# Editing a nanobody against a DUF3892 protein

The starting design is a nanobody (VHH) modelled against a DUF3892 domain-containing protein from Acetobacteraceae, with all three CDR loops touching the target.

Target, possibly one domain of the protein: MSEKWAKYIIVAVRYNSSDKHIHSVKRCEDLGDKLGDSEVRTKNAIVNAIENKNLTYATAYQDESGEWVEGAKVSVVVVNGKKYLRTDSNKKEEDNLGNLPEF

Starting binder: QVQLQESGGGLVQSGGSLRLSCAASRNIRSFRVMGWYRQAPGNQRELVASIKSFDDTNYVDSVKGRFTISRDIAENTVYLQMNSLNPEDTAVYYCKGVTLGADGETDYWGKGTQVTVSS

The predicted pose of the binder on its target:
Amino acid sequence: MSEKWAKYIIVAVRYNSSDKHIHSVKRCEDLGDKLGDSEVRTKNAIVNAIENKNLTYATAYQDESGEWVEGAKVSVVVVNGKKYLRTDSNKKEEDNLGNLPEF
Amino acid sequence: QVQLQESGGGLVQSGGSLRLSCAASRNIRSFRVMGWYRQAPGNQRELVASIKSFDDTNYVDSVKGRFTISRDIAENTVYLQMNSLNPEDTAVYYCKGVTLGADGETDYWGKGTQVTVSS
């Protein structure tokens, strides 16, 4: 059985006008021996999946040879009553999933 | 091209300790899983310990509590700390890494390092 980084892998991001607020992401199911097809999901859908459905998310990117490289686990951070997606423990009032490609 | 190179093997008395190292020529975050396998003469190569994303580890029952697998991302190195060694641990120890590309998984193996535990 092939190992997985998480249930779902975020591979691309689309920002709102400020580039600090995520509108949507492309995610793939981690199937172990491959990643599934990408699907677009809103920020709120990801927040709901993490908080209410107990689903795990991580980021990944491809290197120059096309091999996938582990990114970081994604969590929901609450700052001043607003929810953000982050891959670090920084409690800034912004989303941050690292340097993912934009779509 | 991925290369894995083991070191740290040798001769040790029963009850002693050794630390094996596996240096990777590539960022070890690109491996879905890395692990240590061993092969004694006349036996099949068997899993000893593995480490996957976010430092999640797994061990074969015969080494639990005695062996510890770990990794150092900055050094691109996976370690196997072997304590309370006994003669049954005598084997060639191999490092394995698995990557994921567009065409699926690829396995990489090191050349192995001999561990000999004398009574």

Numbering runs sequentially along each chain, not by an antibody scheme. The binder's Arg29 and Leu100 form backbone hydrogen bonds with target strand residues Glu70 and Trp68. Binder arginines 26, 32 and 71 make salt bridges with the target's Glu67, Asp30 and Glu70, respectively, while CDR2 rests against the target's Glu3, Trp5, Ala72 and Lys73.

Every structure here, and every gain, loss or tie, comes from computation rather than measurement. Each mutant is compared with the baseline, the best design so far.

## F31M

What happens when methionine replaces an aromatic ring in CDR1?

Prediction: Binding is essentially unchanged, and the baseline stays. Either side chain only grazes the target's Trp5, so the ring probably contributes little. The binder's Ser53 loses its hydrogen bond to Trp5 at no evident cost.

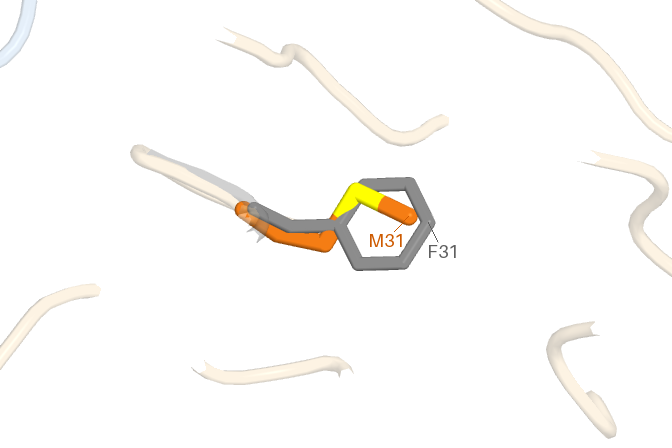
F31M, with no target residue near enough to draw; close-ups show old side chains in gray, new ones in orange and target residues in blue. Dashes in these pictures mark polar contacts in a single prediction; the text follows the consensus of the predictions, so the two can differ.

## E105L

How does leucine compare with glutamate in CDR3?

Prediction: This mutant is a better predicted binder and becomes the baseline. Glu105 hydrogen-bonds to the target's Ser2 but also lies against its Asp33, an awkward pairing of negative charges. Leucine packs against both, plausibly relieving that repulsion. The binder's Thr99 also gains a hydrogen bond to target Glu67.

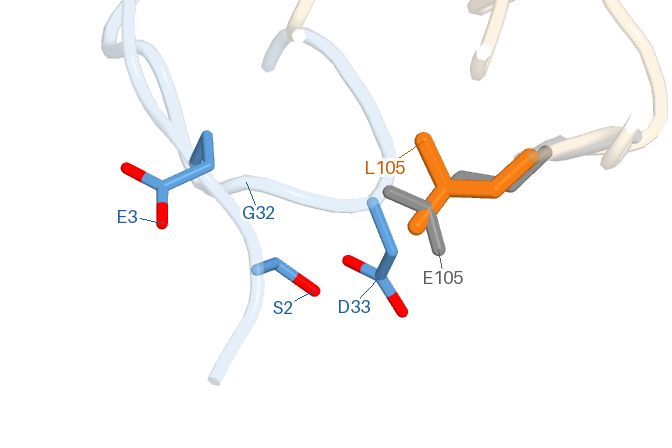
E105L near target Ser2, Glu3, Gly32 and Asp33.

## F31V/R32Y/L105N

What about two CDR1 edits plus a polar residue in CDR3?

Prediction: They are predicted to impair binding severely, leaving no reliable docked structure. Tyrosine cannot keep Arg32's salt bridge to the target's Asp30, and asparagine replaces the leucine lying against its Ser2 and Asp33. No single edit can be blamed.

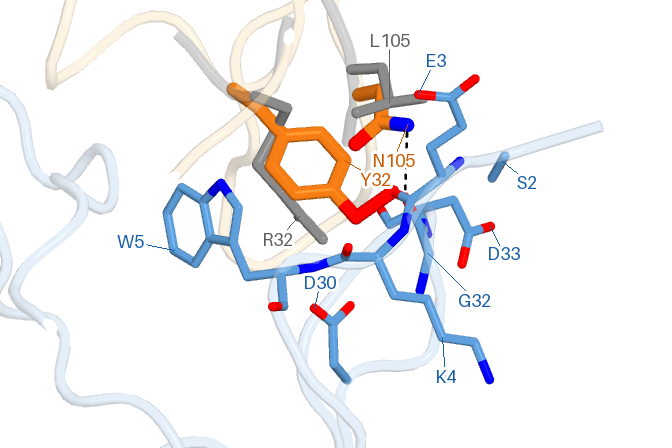
R32Y and L105N near target Glu3, Trp5, Asp30 and Asp33.

## A102D

What does an aspartate do in the middle of CDR3?

Prediction: Binding stays about level, so the edit is not kept. Alanine brushes the target's Gly66, whereas aspartate hydrogen-bonds to its Gln62. The new bond may only repay the cost of drawing a charge away from water.

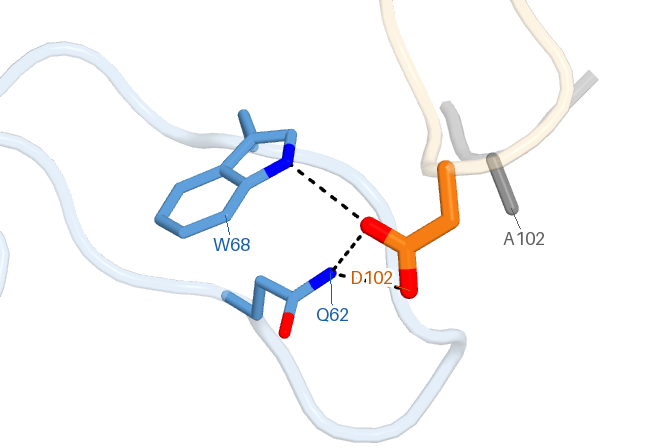
A102D near target Gln62 and Trp68.

## G101T/A102D

And the same aspartate with threonine next door?

Prediction: The pair is predicted to improve binding, and both edits carry forward. Thr101 packs against the target's Gly66 and Glu67, which glycine hardly reaches, and Asp102 now hydrogen-bonds to target Trp68 as well as Gln62. Since A102D alone is neutral, threonine appears to make the difference, perhaps by steadying the loop.

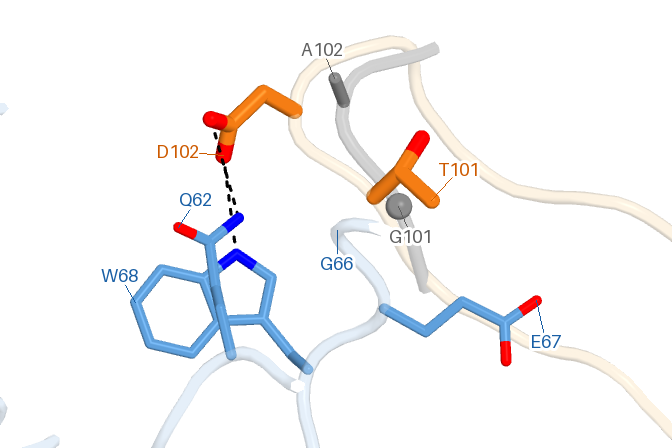
G101T and A102D near target Gln62, Gly66, Glu67 and Trp68.

## V33A/D102A/L105E

What if Val33 shrinks while two CDR3 positions revert?

Prediction: The mutant is a far poorer predicted binder, with no dependable pose. It trims the valine resting on target Glu3, removes the side chain bonded to Gln62 and Trp68, and returns an acid beside Asp33. The starting design docks with Ala102 and Glu105, so suspicion falls on V33A or the combination.

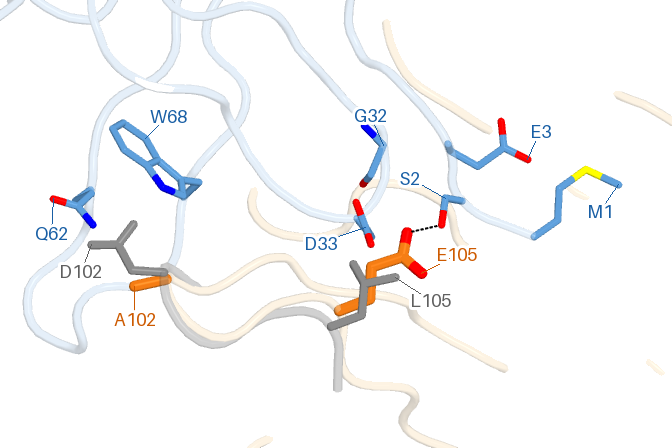
L105E and D102A near target Ser2, Asp33, Gln62 and Trp68.

## R26Y/V33N/G104R

How does the binder fare with one arginine removed, another added and Val33 made polar?

Prediction: Binding is expected to be badly impaired, and the complex cannot be placed with confidence. Tyrosine forfeits Arg26's salt bridge to target Glu67, and asparagine replaces the valine against Glu3. An arginine near the target's Asp33 looks attractive, but position 104 may need glycine's flexibility.

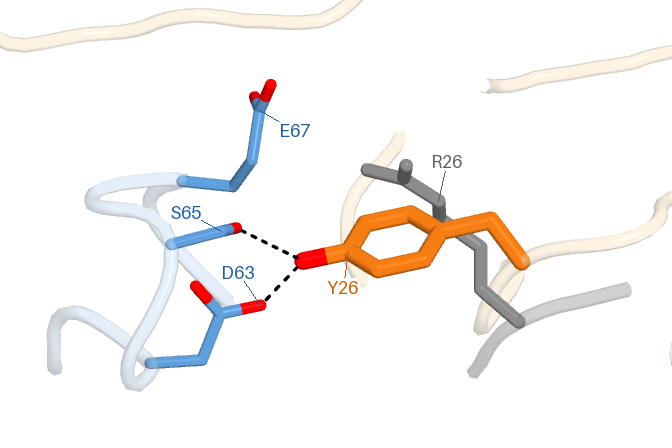
R26Y near target Asp63, Ser65 and Glu67.

## R26F/R29Y/L105F

What do three aromatic rings bring?

Prediction: They yield a much poorer predicted binder with no credible docking. The salt bridge to target Glu67 is again impossible, and rings replace the residues beside its Glu70 and Asp33. Losing two positive charges against an acidic surface may contribute, as may the bulk.

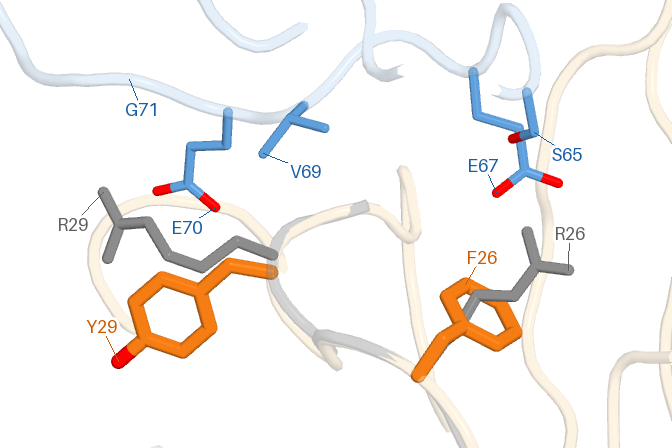
R29Y and R26F, overlaid on the baseline's pose, near target Ser65, Glu67, Val69 and Glu70.

## T99L/L105H

How do leucine and histidine suit the flanks of CDR3?

Prediction: Together they are predicted to impair binding sharply, and no trustworthy pose emerges. Thr99 packs against the target's Glu67 and Leu105 against its Asp33. Both spots may be sensitive to shape, though the edits cannot be separated.

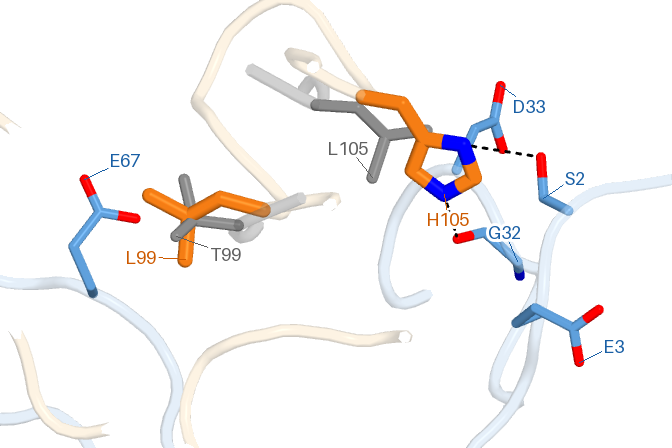
L105H and T99L near target Ser2, Asp33 and Glu67.

## R32Y/F54I

What follows from adding a ring to CDR1 and removing one from CDR2?

Prediction: This is a poorer predicted binder. Tyr32 still hydrogen-bonds to the target's Asp30 and Glu3 backbone, but the salt bridge is gone. Ile54 retains only target Lys73, losing phenylalanine's contacts with Ala58, Ala72 and the Glu70 backbone. Either loss could matter.

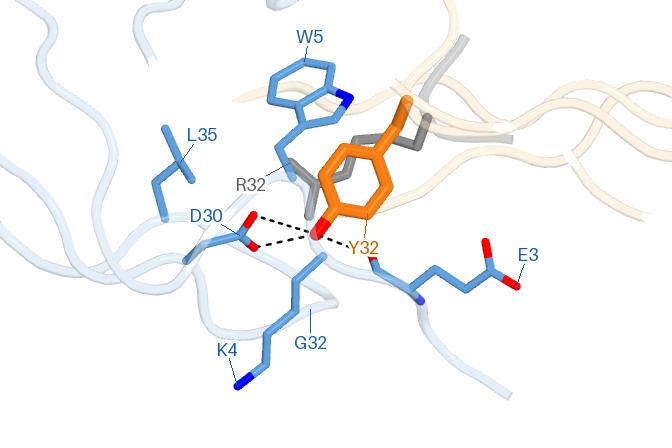
R32Y near target Glu3, Trp5, Asp30 and Gly32.

## F54W/D102F

How about larger aromatic residues in CDR2 and CDR3?

Prediction: The pair is predicted to impair binding heavily, with no convincing pose. Tryptophan may be too big for Phe54's place against the target's Ala58, Ala72 and Lys73. Phenylalanine at 102 also cannot make aspartate's hydrogen bonds to target Gln62 and Trp68.

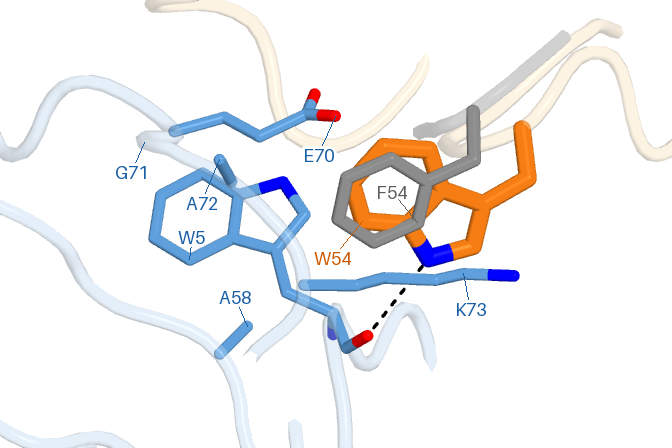
F54W near target Trp5, Ala58, Ala72 and Lys73.

## S30A/S53G

What happens when two serines shrink?

Prediction: The result is a better predicted binder and the new baseline. Ala30 and Gly53 touch the target only lightly, but their neighbours engage more: Phe54 reaches target Trp5, and Arg32 and Lys52 gain hydrogen bonds to Trp5 and Lys4, respectively. The smaller residues may let the loops settle closer.

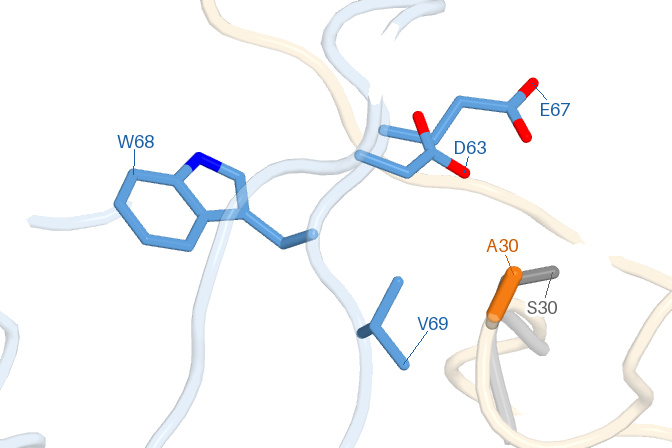
S30A near target Asp63, Glu67, Trp68 and Val69.

## R29L/D56R/D103S

What comes of changing a charged residue in every CDR?

Prediction: These edits are predicted to improve binding, and all are kept. Leu29 preserves the backbone bond and packing with target Glu70, so arginine is not required there. Arg56 reaches the target's Lys4 backbone, whereas aspartate has no lasting contact. Ser103 has none either, but shedding two acids may suit this acidic surface.

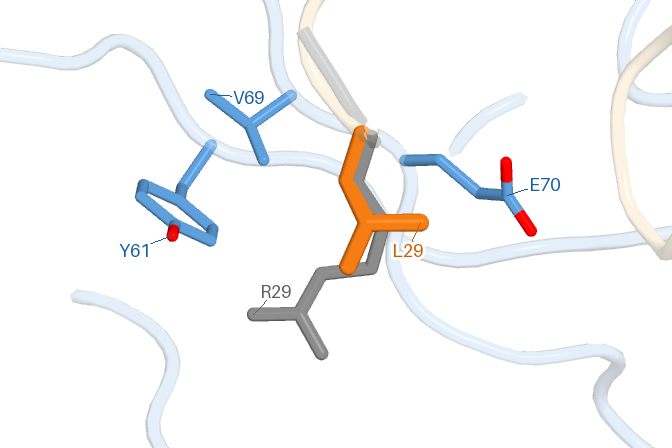
R29L near target Tyr61, Val69 and Glu70.

## G53Q/T101Y

How do bigger side chains fare at 53 and 101?

Prediction: This is a far poorer predicted binder, lacking a reliable pose. Gly53 sits by the target's Trp5 and Glu70, and Thr101 lies against its Gly66 and Glu67. Either replacement could crowd the interface.

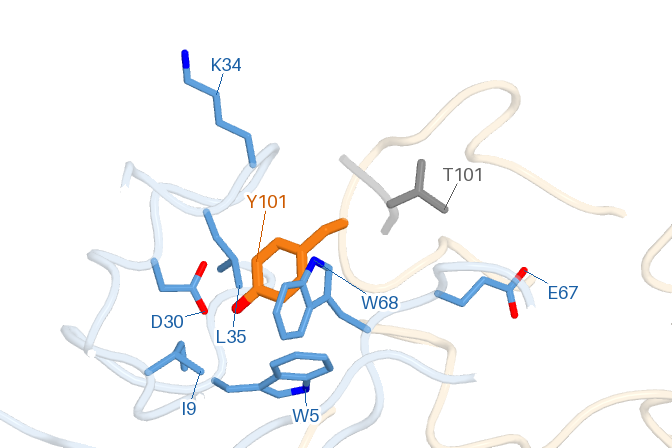
T101Y, overlaid on the baseline's pose, near target Trp5, Lys34, Leu35, Glu67 and Trp68.

## R56Q/L100P/T101I

What does proline in CDR3 do alongside two other edits?

Prediction: The combination is predicted to impair binding. Proline lacks a backbone NH, and Leu100's backbone bond to target Trp68 disappears, along with its packing against Lys34, Leu35 and Trp68. Ile101 and Gln56 also lose steady contact. Proline is the likeliest culprit, though it is not tested alone.

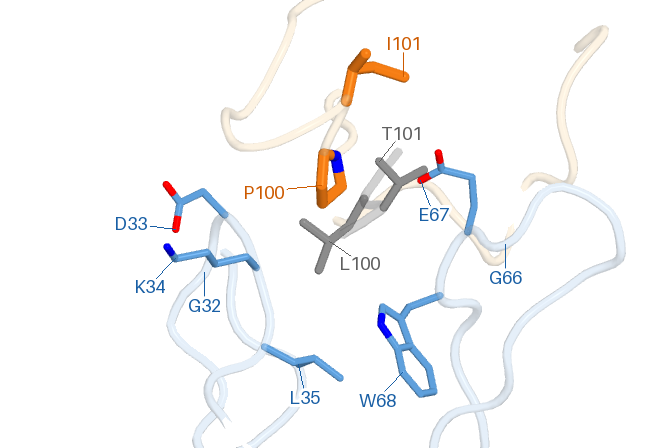
L100P and T101I near target Asp33, Lys34, Leu35, Glu67 and Trp68.

## K52A/D55G/V98T

What about trimming CDR2 and placing threonine at the base of CDR3?

Prediction: The mutant is a better predicted binder and takes over as the baseline. Lys52 by now only skims the target's Ser2, while alanine packs against its Glu3. Arg56 exchanges its bond to target Lys4 for a salt bridge with Glu3. Positions 55 and 98 make no steady contact, so any effect there is probably indirect.

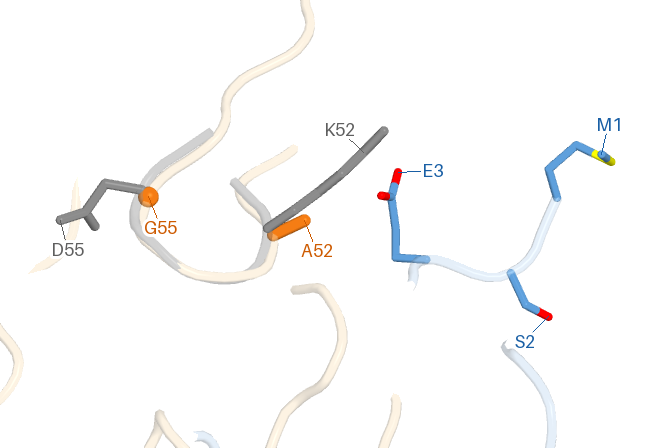
K52A and D55G near target Met1, Ser2 and Glu3.

## L29E/A52R/D102M

How do two new charges and a methionine fare?

Prediction: Binding is expected to be greatly impaired, with no dependable docking. Glu29 would put an acid against the target's Glu70, arginine adds bulk where Ala52 meets its Glu3, and methionine gives up Asp102's hydrogen bonds. Any of these could contribute.

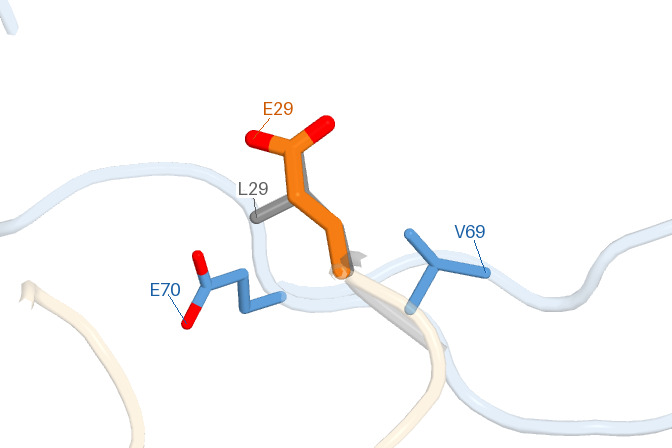
L29E near target Val69 and Glu70.

## R56S

What changes with serine at this CDR2 position?

Prediction: Binding is about the same, and Arg56 stays. Serine loses the salt bridge with target Glu3 and makes no steady contact, suggesting that this charge pair adds little.

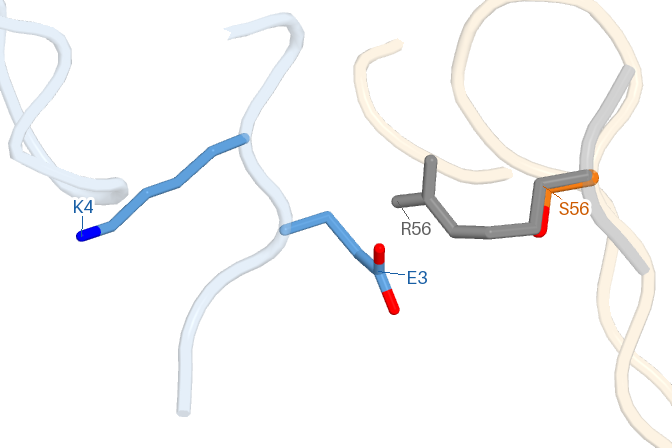
R56S near target Glu3 and Lys4.

## A30Y/Y108N

What if CDR1 gains a tyrosine and CDR3 loses one?

Prediction: This mutant is a poorer predicted binder. Tyr30 hydrogen-bonds to the target's Asp63 and packs against its Glu67 and Val69, while Asn108 loses a faint contact with Glu67. However, the binder's Arg26 and Thr99 stop packing against Glu67, so the new ring may displace more useful contacts.

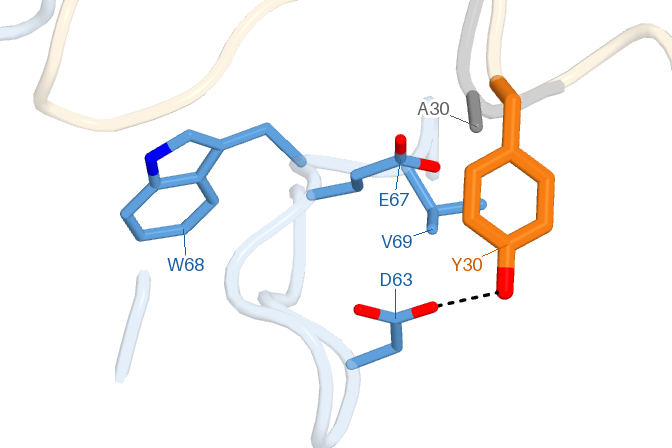
A30Y near target Asp63, Glu67, Trp68 and Val69.

## What this target wants

The best design overall carries R29L/S30A/K52A/S53G/D55G/D56R/V98T/G101T/A102D/D103S/E105L. It is a far better predicted binder than the start, with a confidently modelled interface.

Final binder: QVQLQESGGGLVQSGGSLRLSCAASRNILAFRVMGWYRQAPGNQRELVASIAGFGRTNYVDSVKGRFTISRDIAENTVYLQMNSLNPEDTAVYYCKGTTLTDSGLTDYWGKGTQVTVSS

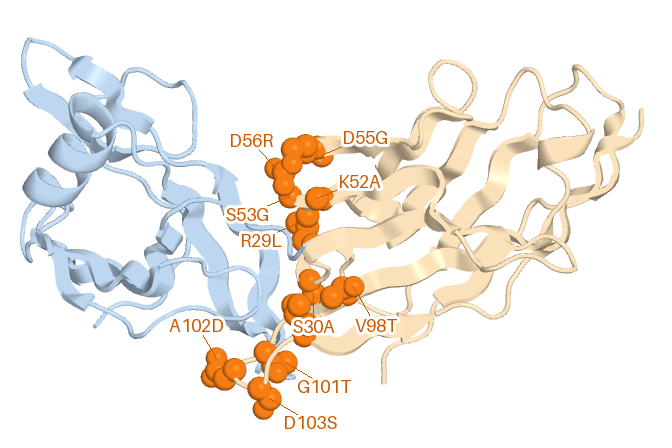
The final complex, with the target in pale blue, the binder in pale orange and side chains that differ from the start as orange spheres.

The predictions favor a binder that holds the target's strand through backbone hydrogen bonds, from position 29 to Glu70 and from Leu100 to Trp68. Arginines at 26, 32 and 71 pair with target Glu67, Asp30 and Glu70, while the one at 56 appears optional.

For packing, they favor Phe54 across the target's Trp5, Ala58 and residues 70–73, Leu100 against its residues 33–35, valine at 33 and leucine rather than an acid at 105. Compact threonines suit 99 and 101, with Asp102 bonding to target Gln62 and Trp68. Small residues suit 30, 52 and 53.

They argue against proline at 100, acids facing target acids, and extra bulk at 30, 53, 54 or 101. Most of these preferences come from combined edits, so they are firmer for the combinations than for any single position.